The target is a bacterial capsule synthesis protein containing a CapA domain: MNIKYSGIENRFETAILKKNGVRSGFVSFAPNLAAVKLNDYAKVRKRITKTKQKADIVIVMFHGGAEGKQAEHLPFDTEIFYGENRGNVVEFARLAVDSGADVVFGQGPHVTRAVELYRDRFISYSGGNFATYGAINTSGISGIAPIFKIITDKQGRFVSGNIIPITQVGDKIPKIDPEKTVIGRIIYLNRSDFPKGNGLDVSPDGSITRR

The starting design is a 71-residue minibinder: MILIYFFFGKGVGVIIDKAGDVVPVFTDNENAEKPKVNYFYLDEDGNVKDIEQKEYTKEEYKKLKKEWEEQ

A model of the two together, with the target as the first chain:
């Protein structure tokens, strides 16, 4: 079973899915043309809190941050891209968890970003470019991406995860990356952006455990 | 325990709590001239062991996506 969301074109800005006796609520945010903008924290909090009343596990998906190879690091501040306010994604994601989100997944930069464990909840700040069409750049770090497998308990606490390393470098066709380049990149970014620790251990084989 | 799978790129998807399935992942803009579906081949632990991309017409893609979403 699969739920798709792609910014403002998604008809299901909030969706509830019941599987194996667990209700999963999905909530999406973007910087513009979304029902709730990611920088409108009062409405973000309200939307997530309301969804948590209807679901056992709340998953927040967002589009945010600057774009391109220069956007790989978290600035821990408001990001502006061609005059557009793209939010403060660290502040947003942590607010989302504080409001009841159990998993937070980001996109928008088209490069992979760091991950963290915040109050026992998993946050990915960008999954890069998994699949591409047209003129989108897939060279170097713009052509690698993770697929995250995340396991939670029934209260939404992080238990474990795994990174499936993907590349589309060369032919723009996503495939398993035998070099596992994105895993090494995530390990580096976690260390660089969270020098005091991000709460997670990522092994070279892609296993994600709490530290 | 709940298994949640995501892919990253222009689209965001949430995947499946069960191993052993082939999962179509719809990442393209509906207006793409040659939209593609990425088929995830899952192992019994729910990890993606292989990906196969297939190209469709706009009409085929919309039909496949609708049928998948209605399951």
């Amino acid at each position: 079973m699969n739920i798709k969301y792609s910014g403002i074109e998604n008809r299901f800005e909030t969706a509830i899915l019941k599987k194996n006796g667990v209700r999963s609520g999905f909530v999406s945010f973007a910087p513009n043309l979304a029902a709730v903008k990611l920088n409108d924290y009062a409405k973000v909090r309200k939307r997530i809190t309301k969804t948590k009343q209807k679901a056992d596990i709340v998953i927040v998906m967002f589009h945010g941050g600057a774009e391109g190879k220069q956007a790989e690091h978290l600035p821990f501040d408001t990001e502006i891209f061609y005059g557009e306010n793209r939010g403060n994604v660290v502040e947003f994601a942590r607010l989302a968890v504080d409001s009841g989100a159990d998993v937070v997944f980001g996109q928008g930069p088209h490069v992979t970003r760091a991950v963290e464990l915040y109050r026992d909840r998993f946050i990915s700040y960008s999954g890069g470019n998994f699949a591409t069409y047209g003129a989108i750049n897939t060279s170097g770090i713009s052509g690698i991406a993770p697929i995250f497998k995340i396991i939670t308990d029934k209260q939404g606490r992080f238990v474990s995860g795994n990174i499936i390393p993907i590349t589309q470098v060369g032919d723009k066709i996503p495939k398993i990356d035998p070099e596992k380049t994105v895993i090494g990149r995530i390990i580096y970014l976690n260390r660089s952006d969270f020098p005091k620790g991000n709460g997670l251990d990522v092994s070279p084989d892609g296993s994600i455990t709490r530290r | 325990m709940i298994l949640i799978y995501f892919f990253f790129g222009k689209g965001v998807g949430v995947i499946i709590d069960k191993a052993g399935d082939v999962v179509p992942v719809f990442t393209d803009n509906e207006n793409a001239e040659k939209p593609k579906v990425n088929y995830f081949y899952l192992d019994e632990d729910g990890n993606v062991k292989d990906i196969e991309q297939k190209e469709y017409t706009k009409e085929e893609y919309k039909k496949l996506k609708k049928e998948w979403e209605e399951q």

The site combines β-strands with neighbouring loops. At the outset, the binder rests against target loop residues Phe130 and Tyr133 and strand residues such as Ile147, and it hydrogen-bonds to target Lys149. All structures and binding changes described here are computed from predicted interfaces, and none is measured. Each round mutates the best binder so far, called the reference.

Does p.Phe6Met/p.Val23Leu/p.Phe26Val compromise binding relative to the starting design? No, it is predicted to match it. The flexible binder Met6 settles among target Val103, Phe105, Phe122 and Phe148 and pairs with the Phe148 backbone, whereas Phe6 only grazes the target. Binder Val26 reaches target Glu9, and binder Leu23 brushes target Lys4. The pose shifts and contacts are lost elsewhere, perhaps offsetting these gains. The starting design remains the reference.

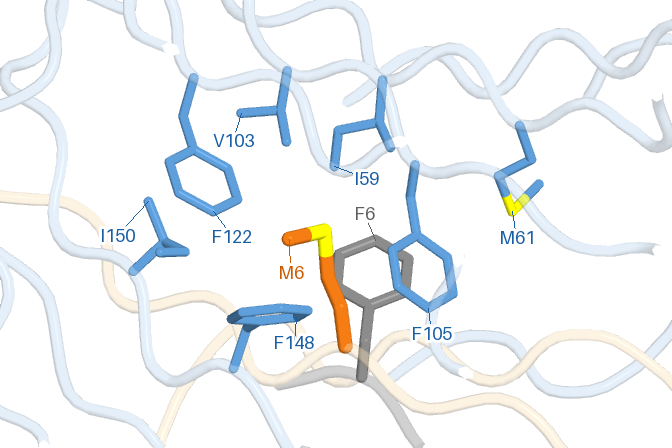
Binder p.Phe6Met beside target Val103, Phe105 and Phe148, with the old side chain gray, the new one orange and target residues blue. Only one of the repeated predictions is pictured each time, with dashes for its possible hydrogen bonds; some don't hold up in repeat predictions, and the text doesn't count them.

Would you expect p.Gly9His to help this binder engage the target? No, predicted engagement seems unaffected. Binder Gly9 skims the target loop, while His9 lies against its Gly128, Asn129 and Phe130. The added contact brings no clear benefit, so glycine stays.

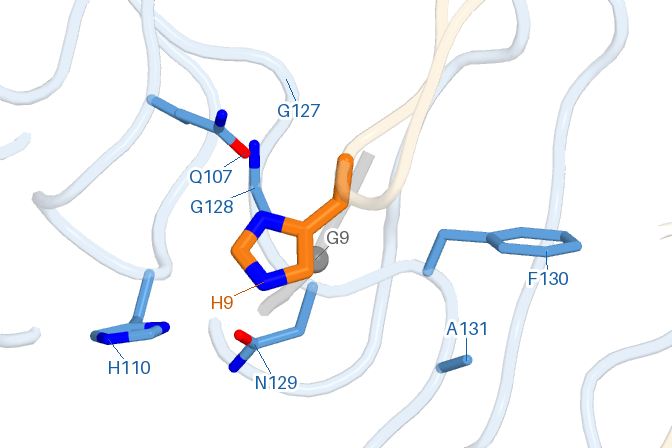
Binder p.Gly9His beside target Gly128, Asn129 and Phe130.

What happens to binding if we go with p.Phe6Tyr/p.Gly13Val/p.Gly20Pro? It improves in the prediction. In a shifted pose, binder Tyr6 sits against target Phe105 and Phe148, pairs with the Phe148 backbone and hydrogen-bonds to the Gly106 backbone, which phenylalanine's side chain cannot do. Binder Val13 gives target Ile3 a hydrophobic partner that glycine lacks, while binder Pro20 makes no lasting contact. The credit cannot be divided, and all three mutations enter the reference.

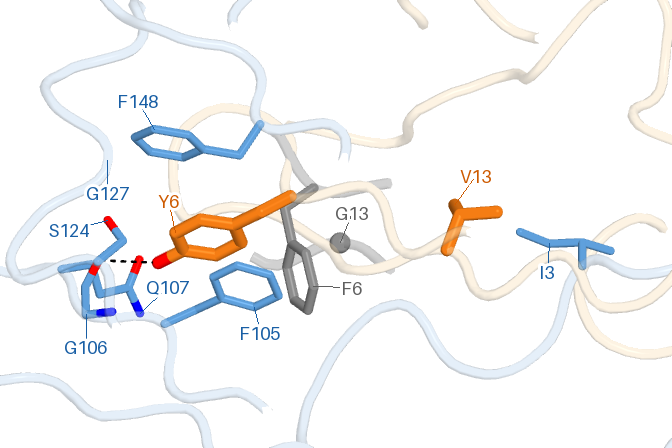
Binder p.Phe6Tyr/p.Gly13Val with target Ile3, Phe105, Gly106 and Phe148.

Is binding lost with p.Phe8Asn? No, the model predicts a gain. Binder Phe8 touches target Phe130, Ala145, Ile147 and Ile166. Asn8 keeps Phe130 and trades the rest for hydrogen bonds to the backbone of target Gly127 and Pro146. Binder Tyr6 switches its hydrogen bond from target Gly106 to Gln107, which also bonds to the backbone of binder Gly9. A small amide probably suits these polar backbone groups better than a ring does. Asn8 is carried forward.

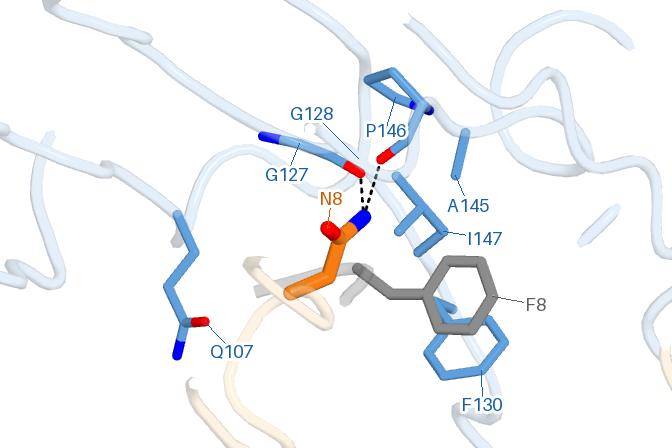
Binder p.Phe8Asn among target Gly127, Phe130 and Pro146.

Is p.Ile16Gln positive, negative or null for predicted affinity? Null, most likely. On the binder's second strand, Ile16 leans on target Lys19 and Val22. Glutamine keeps the Val22 contact and hydrogen-bonds to the Lys19 backbone, apparently an even trade. The reference is unchanged.

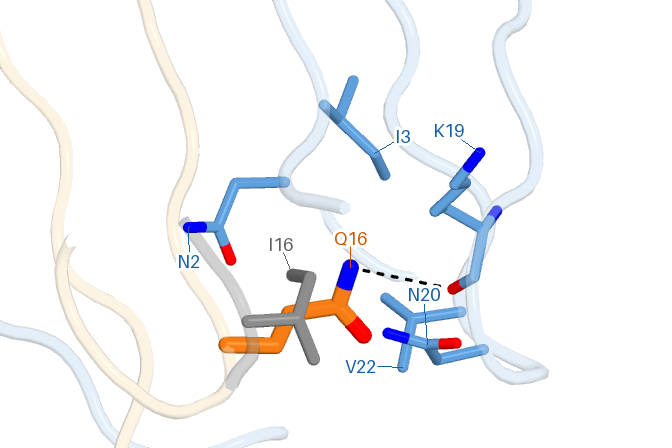
Binder p.Ile16Gln near target Lys19 and Val22.

Does p.Leu3Ile/p.Tyr6Ser/p.Glu70Asp compromise binding relative to the reference? No, modelled binding matches it. Binder Ser6 gives up target Met61 and Gln107 but retains the Phe105 contact and the backbone pairing with Phe148, suggesting that the ring is dispensable here. Binder Ile3 keeps target Lys149 and loses Ile151, while binder position 70 stays off the interface. None of these mutations is kept.

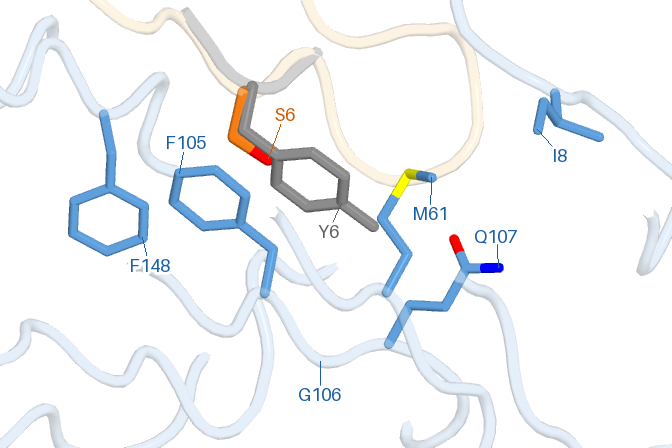
Binder p.Tyr6Ser with target Met61, Phe105, Gln107 and Phe148.

Would you expect p.Ile16Pro to help the binder engage the target? No, computed engagement seems much the same. Proline often disrupts a strand because it lacks a backbone NH, yet here it meets target Lys19 and Val22 as isoleucine does. The position appears tolerant, and the reference keeps Ile16.

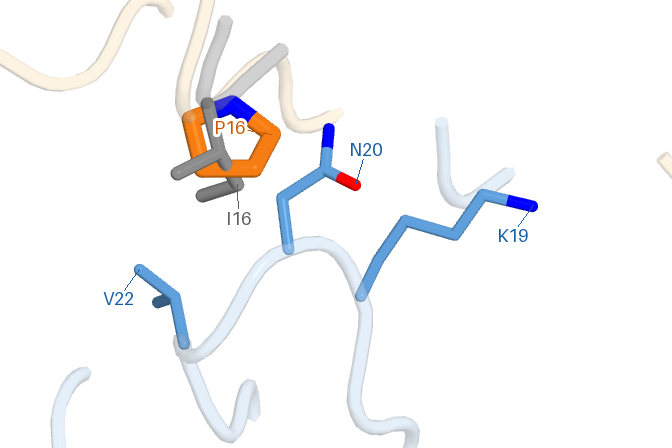
Binder p.Ile16Pro near target Lys19, Asn20 and Val22.

What happens to binding with p.Gly11Asp? It is predicted to get weaker. Binder Gly11, on the second strand, lightly touches target Tyr5 and Ser6. Aspartate adds a hydrogen bond to target Gln107, while binder Lys10 moves from target Phe130 to Glu9. Fitting a charged side chain here may cost more than the bond returns, so glycine stays.

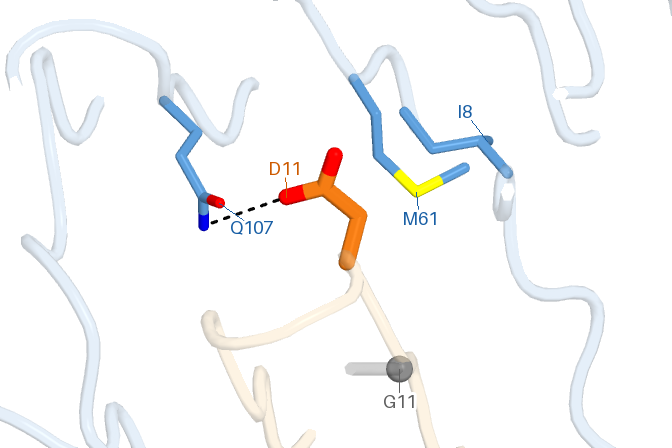
Binder p.Gly11Asp near target Ile8, Met61 and Gln107, with the old binder laid onto the new pose.

Is binding lost with p.Tyr6Thr/p.Phe7Ile/p.Lys49Arg? Yes, predicted binding declines sharply. Binder Phe7, on the first strand, spans target Phe130 and Ile147, whereas Ile7 reaches only Phe130. Binder Thr6 loses target Met61 and Gln107, and binder Arg49, like lysine, only grazes target Ile176. Similar losses at position 6 are tolerated in the serine round, so suspicion falls on position 7, although it is not isolated. The set is dropped.

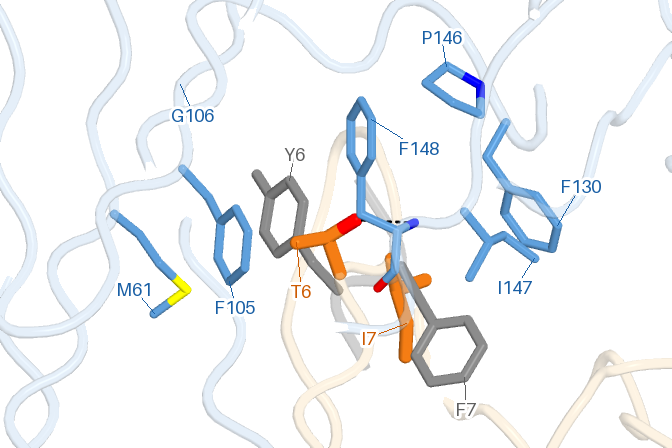
Binder p.Tyr6Thr/p.Phe7Ile with target Phe105, Phe130, Ile147 and Phe148.

How would you rate p.Val14Ile for predicted affinity: positive, negative or null? Most likely null. This second-strand residue already touches target Phe26, and the longer isoleucine also reaches target Ile59. There seems to be room for the extra carbon but little reward, and the reference keeps Val14.

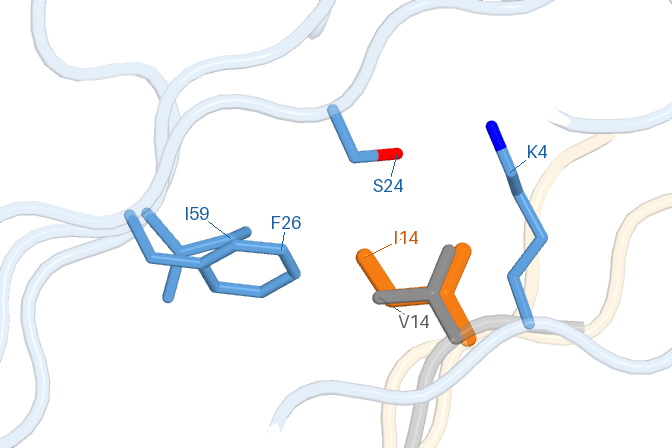
Binder p.Val14Ile beside target Phe26 and Ile59.

Does p.Phe7Leu/p.Asp17Leu/p.Glu70Ser compromise binding relative to the reference? Yes, severely, according to the model. Binder Leu7 still touches target Phe130 and Ile147, binder Leu17 makes firmer contact with target Asn20, and binder Ser70 has no stable partner. Elsewhere, binder Thr27 leaves target Phe130, and binder Asn8 bonds to target Gly128 in place of Pro146. These modest changes do not readily explain so large a drop, though losing the aromatic ring may matter. The reference stands.

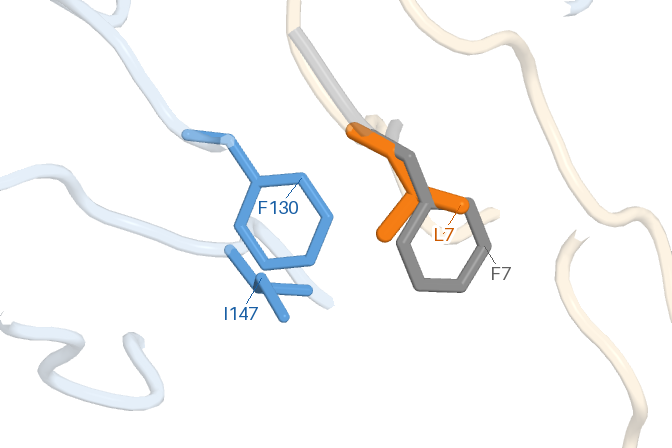
Binder p.Phe7Leu beside target Phe130 and Ile147.

Would you expect p.Glu70Lys to help engagement? No, it seems unaffected in the prediction. Neither side chain at this binder helix position holds a contact with the target, which may be why reversing the charge matters little. Binder Trp68 picks up target Ile3, but the mutation is not retained.

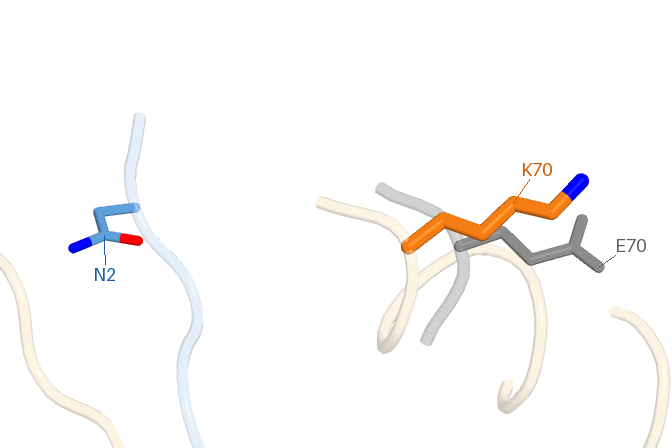
Binder p.Glu70Lys with target Asn2.

What happens to binding if we choose p.Tyr6Phe/p.Asn8Phe/p.Val13Asp? Modelled binding gets much weaker. Binder Phe8 regains its hydrophobic contacts but forfeits the bonds to the backbone of target Gly127 and Pro146, and binder positions 6 and 9 both lose their bonds to target Gln107. Binder Asp13 brings a charge near target Ile3 with only glancing contact. The result fits the earlier preference for Asn8, though any of the three may contribute, and none is kept.

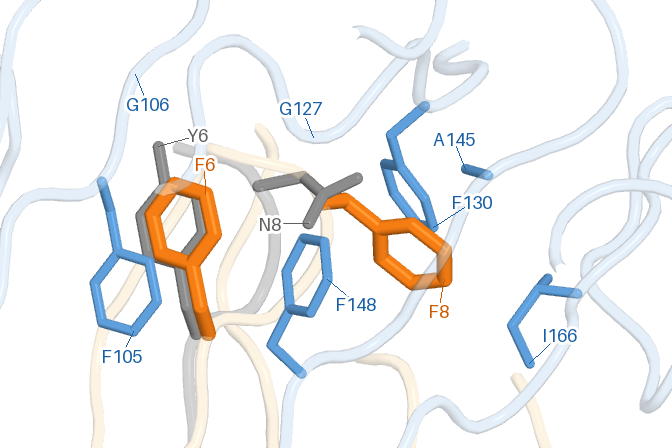
Binder p.Tyr6Phe/p.Asn8Phe with target Phe105, Gly127, Phe130 and Phe148.

Is binding lost with p.Ile15Tyr? No, it is expected to strengthen. Binder Ile15, on the second strand, has no lasting target contact, while Tyr15 reaches target Asn2. The long ring with its polar tip plausibly suits this polar end of the target chain. Although binder Leu3 loses its contact with target Lys149, Tyr15 joins the reference.

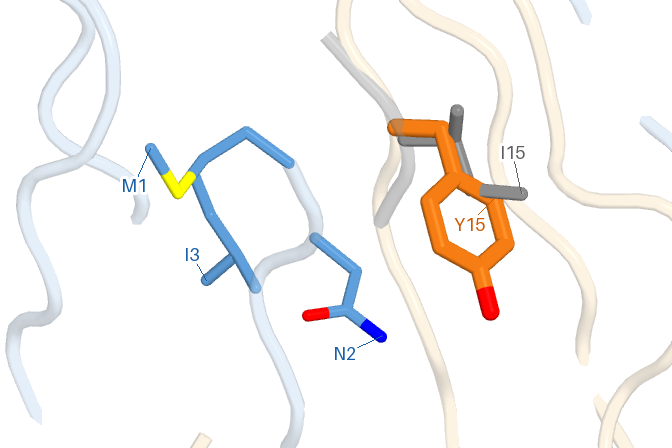
Binder p.Ile15Tyr beside target Met1, Asn2 and Ile3.

Is p.Tyr5Asp/p.Asn8Leu/p.Trp68Thr positive, negative or null for predicted affinity? Strongly negative, most likely. Binder Leu8 takes up the hydrophobic contacts seen with Phe8 and gains a backbone bond to target Gln107, but loses the bond to Gly127. Binder Tyr6 and Gly9 release target Gln107, and binder Phe7 leaves target Phe130. Binder Asp5 still touches target Lys149, while binder Thr68 loses tryptophan's contact with target Lys4. Disturbed hydrogen bonding around position 8 is one plausible cause among several. The set is discarded.

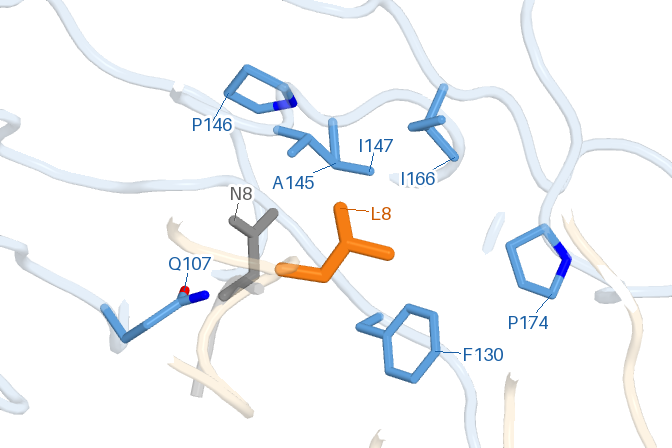
Binder p.Asn8Leu among target Gln107, Phe130, Ala145, Ile147 and Ile166.

Does p.Phe7Tyr compromise binding relative to the reference? Yes, it is predicted to. Binder Tyr7 keeps target Ile147 but loses Phe130, and new contacts elsewhere with target Ile59 and Ile166 apparently do not compensate. The only chemical difference is a hydroxyl, which suggests that this hydrophobic spot accommodates a polar tip poorly. Phe7 stays.

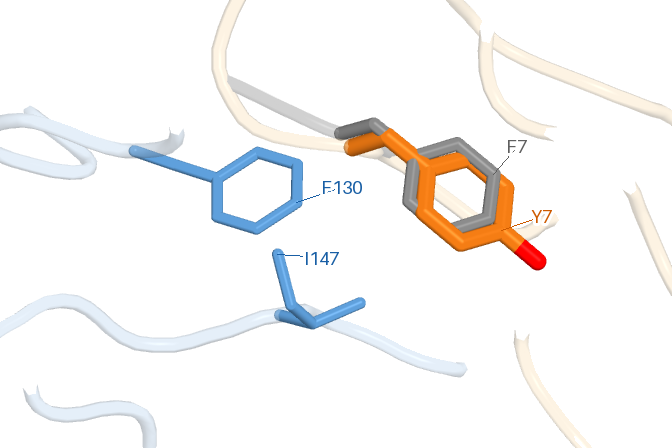
Binder p.Phe7Tyr beside target Phe130 and Ile147.

Would you expect p.Ile4Leu/p.Tyr5Asp/p.Asn47Asp to help the binder engage the target? No, the model says it should hinder engagement greatly. Binder Leu4 keeps its backbone pairing with target Ile150 but exchanges Phe105 for Val103. Binder Asp5 still touches target Lys149, and binder Asp47 forms a salt bridge with that lysine and a hydrogen bond to target Asn162. Meanwhile, binder Lys10 and Thr27 both leave target Phe130. Losing the binder's Tyr5 ring may hurt, but that mutation is never tested alone. The reference is unchanged.

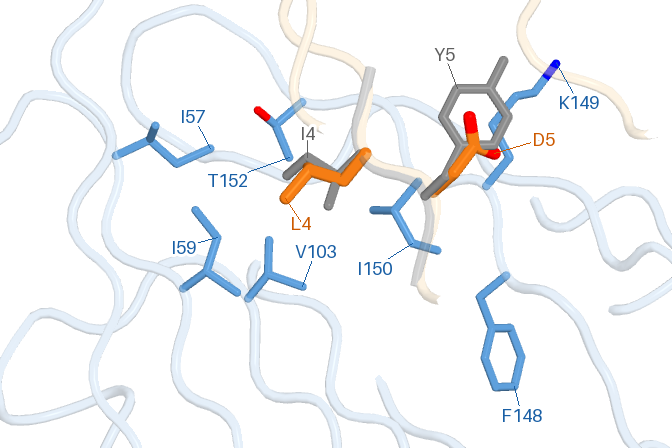
Binder p.Ile4Leu/p.Tyr5Asp with target Ile59, Val103, Lys149 and Ile150.

The best design overall carries p.Phe6Tyr/p.Phe8Asn/p.Gly13Val/p.Ile15Tyr/p.Gly20Pro: MILIYYFNGKGVVVYIDKAPDVVPVFTDNENAEKPKVNYFYLDEDGNVKDIEQKEYTKEEYKKLKKEWEEQ

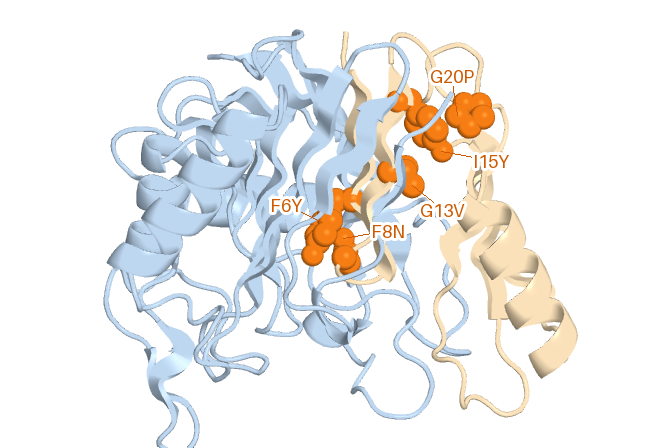
The whole final complex, with the target pale blue, the binder pale orange and side chains that differ from the start as orange spheres.

This design is predicted to bind far better than the start, and its interface is modelled with confidence. The predictions favor a binder that pairs two of its strands with the target's. Binder Ile2, Ile4 and Tyr6 make backbone hydrogen bonds to target Thr152, Ile150 and Phe148, while binder Val12 and Val14 pair with target Tyr5 and Ile3. Their largely hydrophobic side chains cover target residues including Phe26, Ile59, Met61 and Phe105.

On that framework, the predictions favor phenylalanine at binder position 7 against target Phe130 and Ile147, asparagine at 8 to bond to the target Gly127 backbone, and tyrosine at 15 to reach target Asn2. Binder positions 6, 16 and 70 appear more forgiving. The models argue against aspartate at binder position 11, tyrosine at 7 and phenylalanine at 8. Less certainly, because the evidence comes from combined mutations, they also disfavor aliphatic residues at 7 or 8 and aspartate at 5 or 13.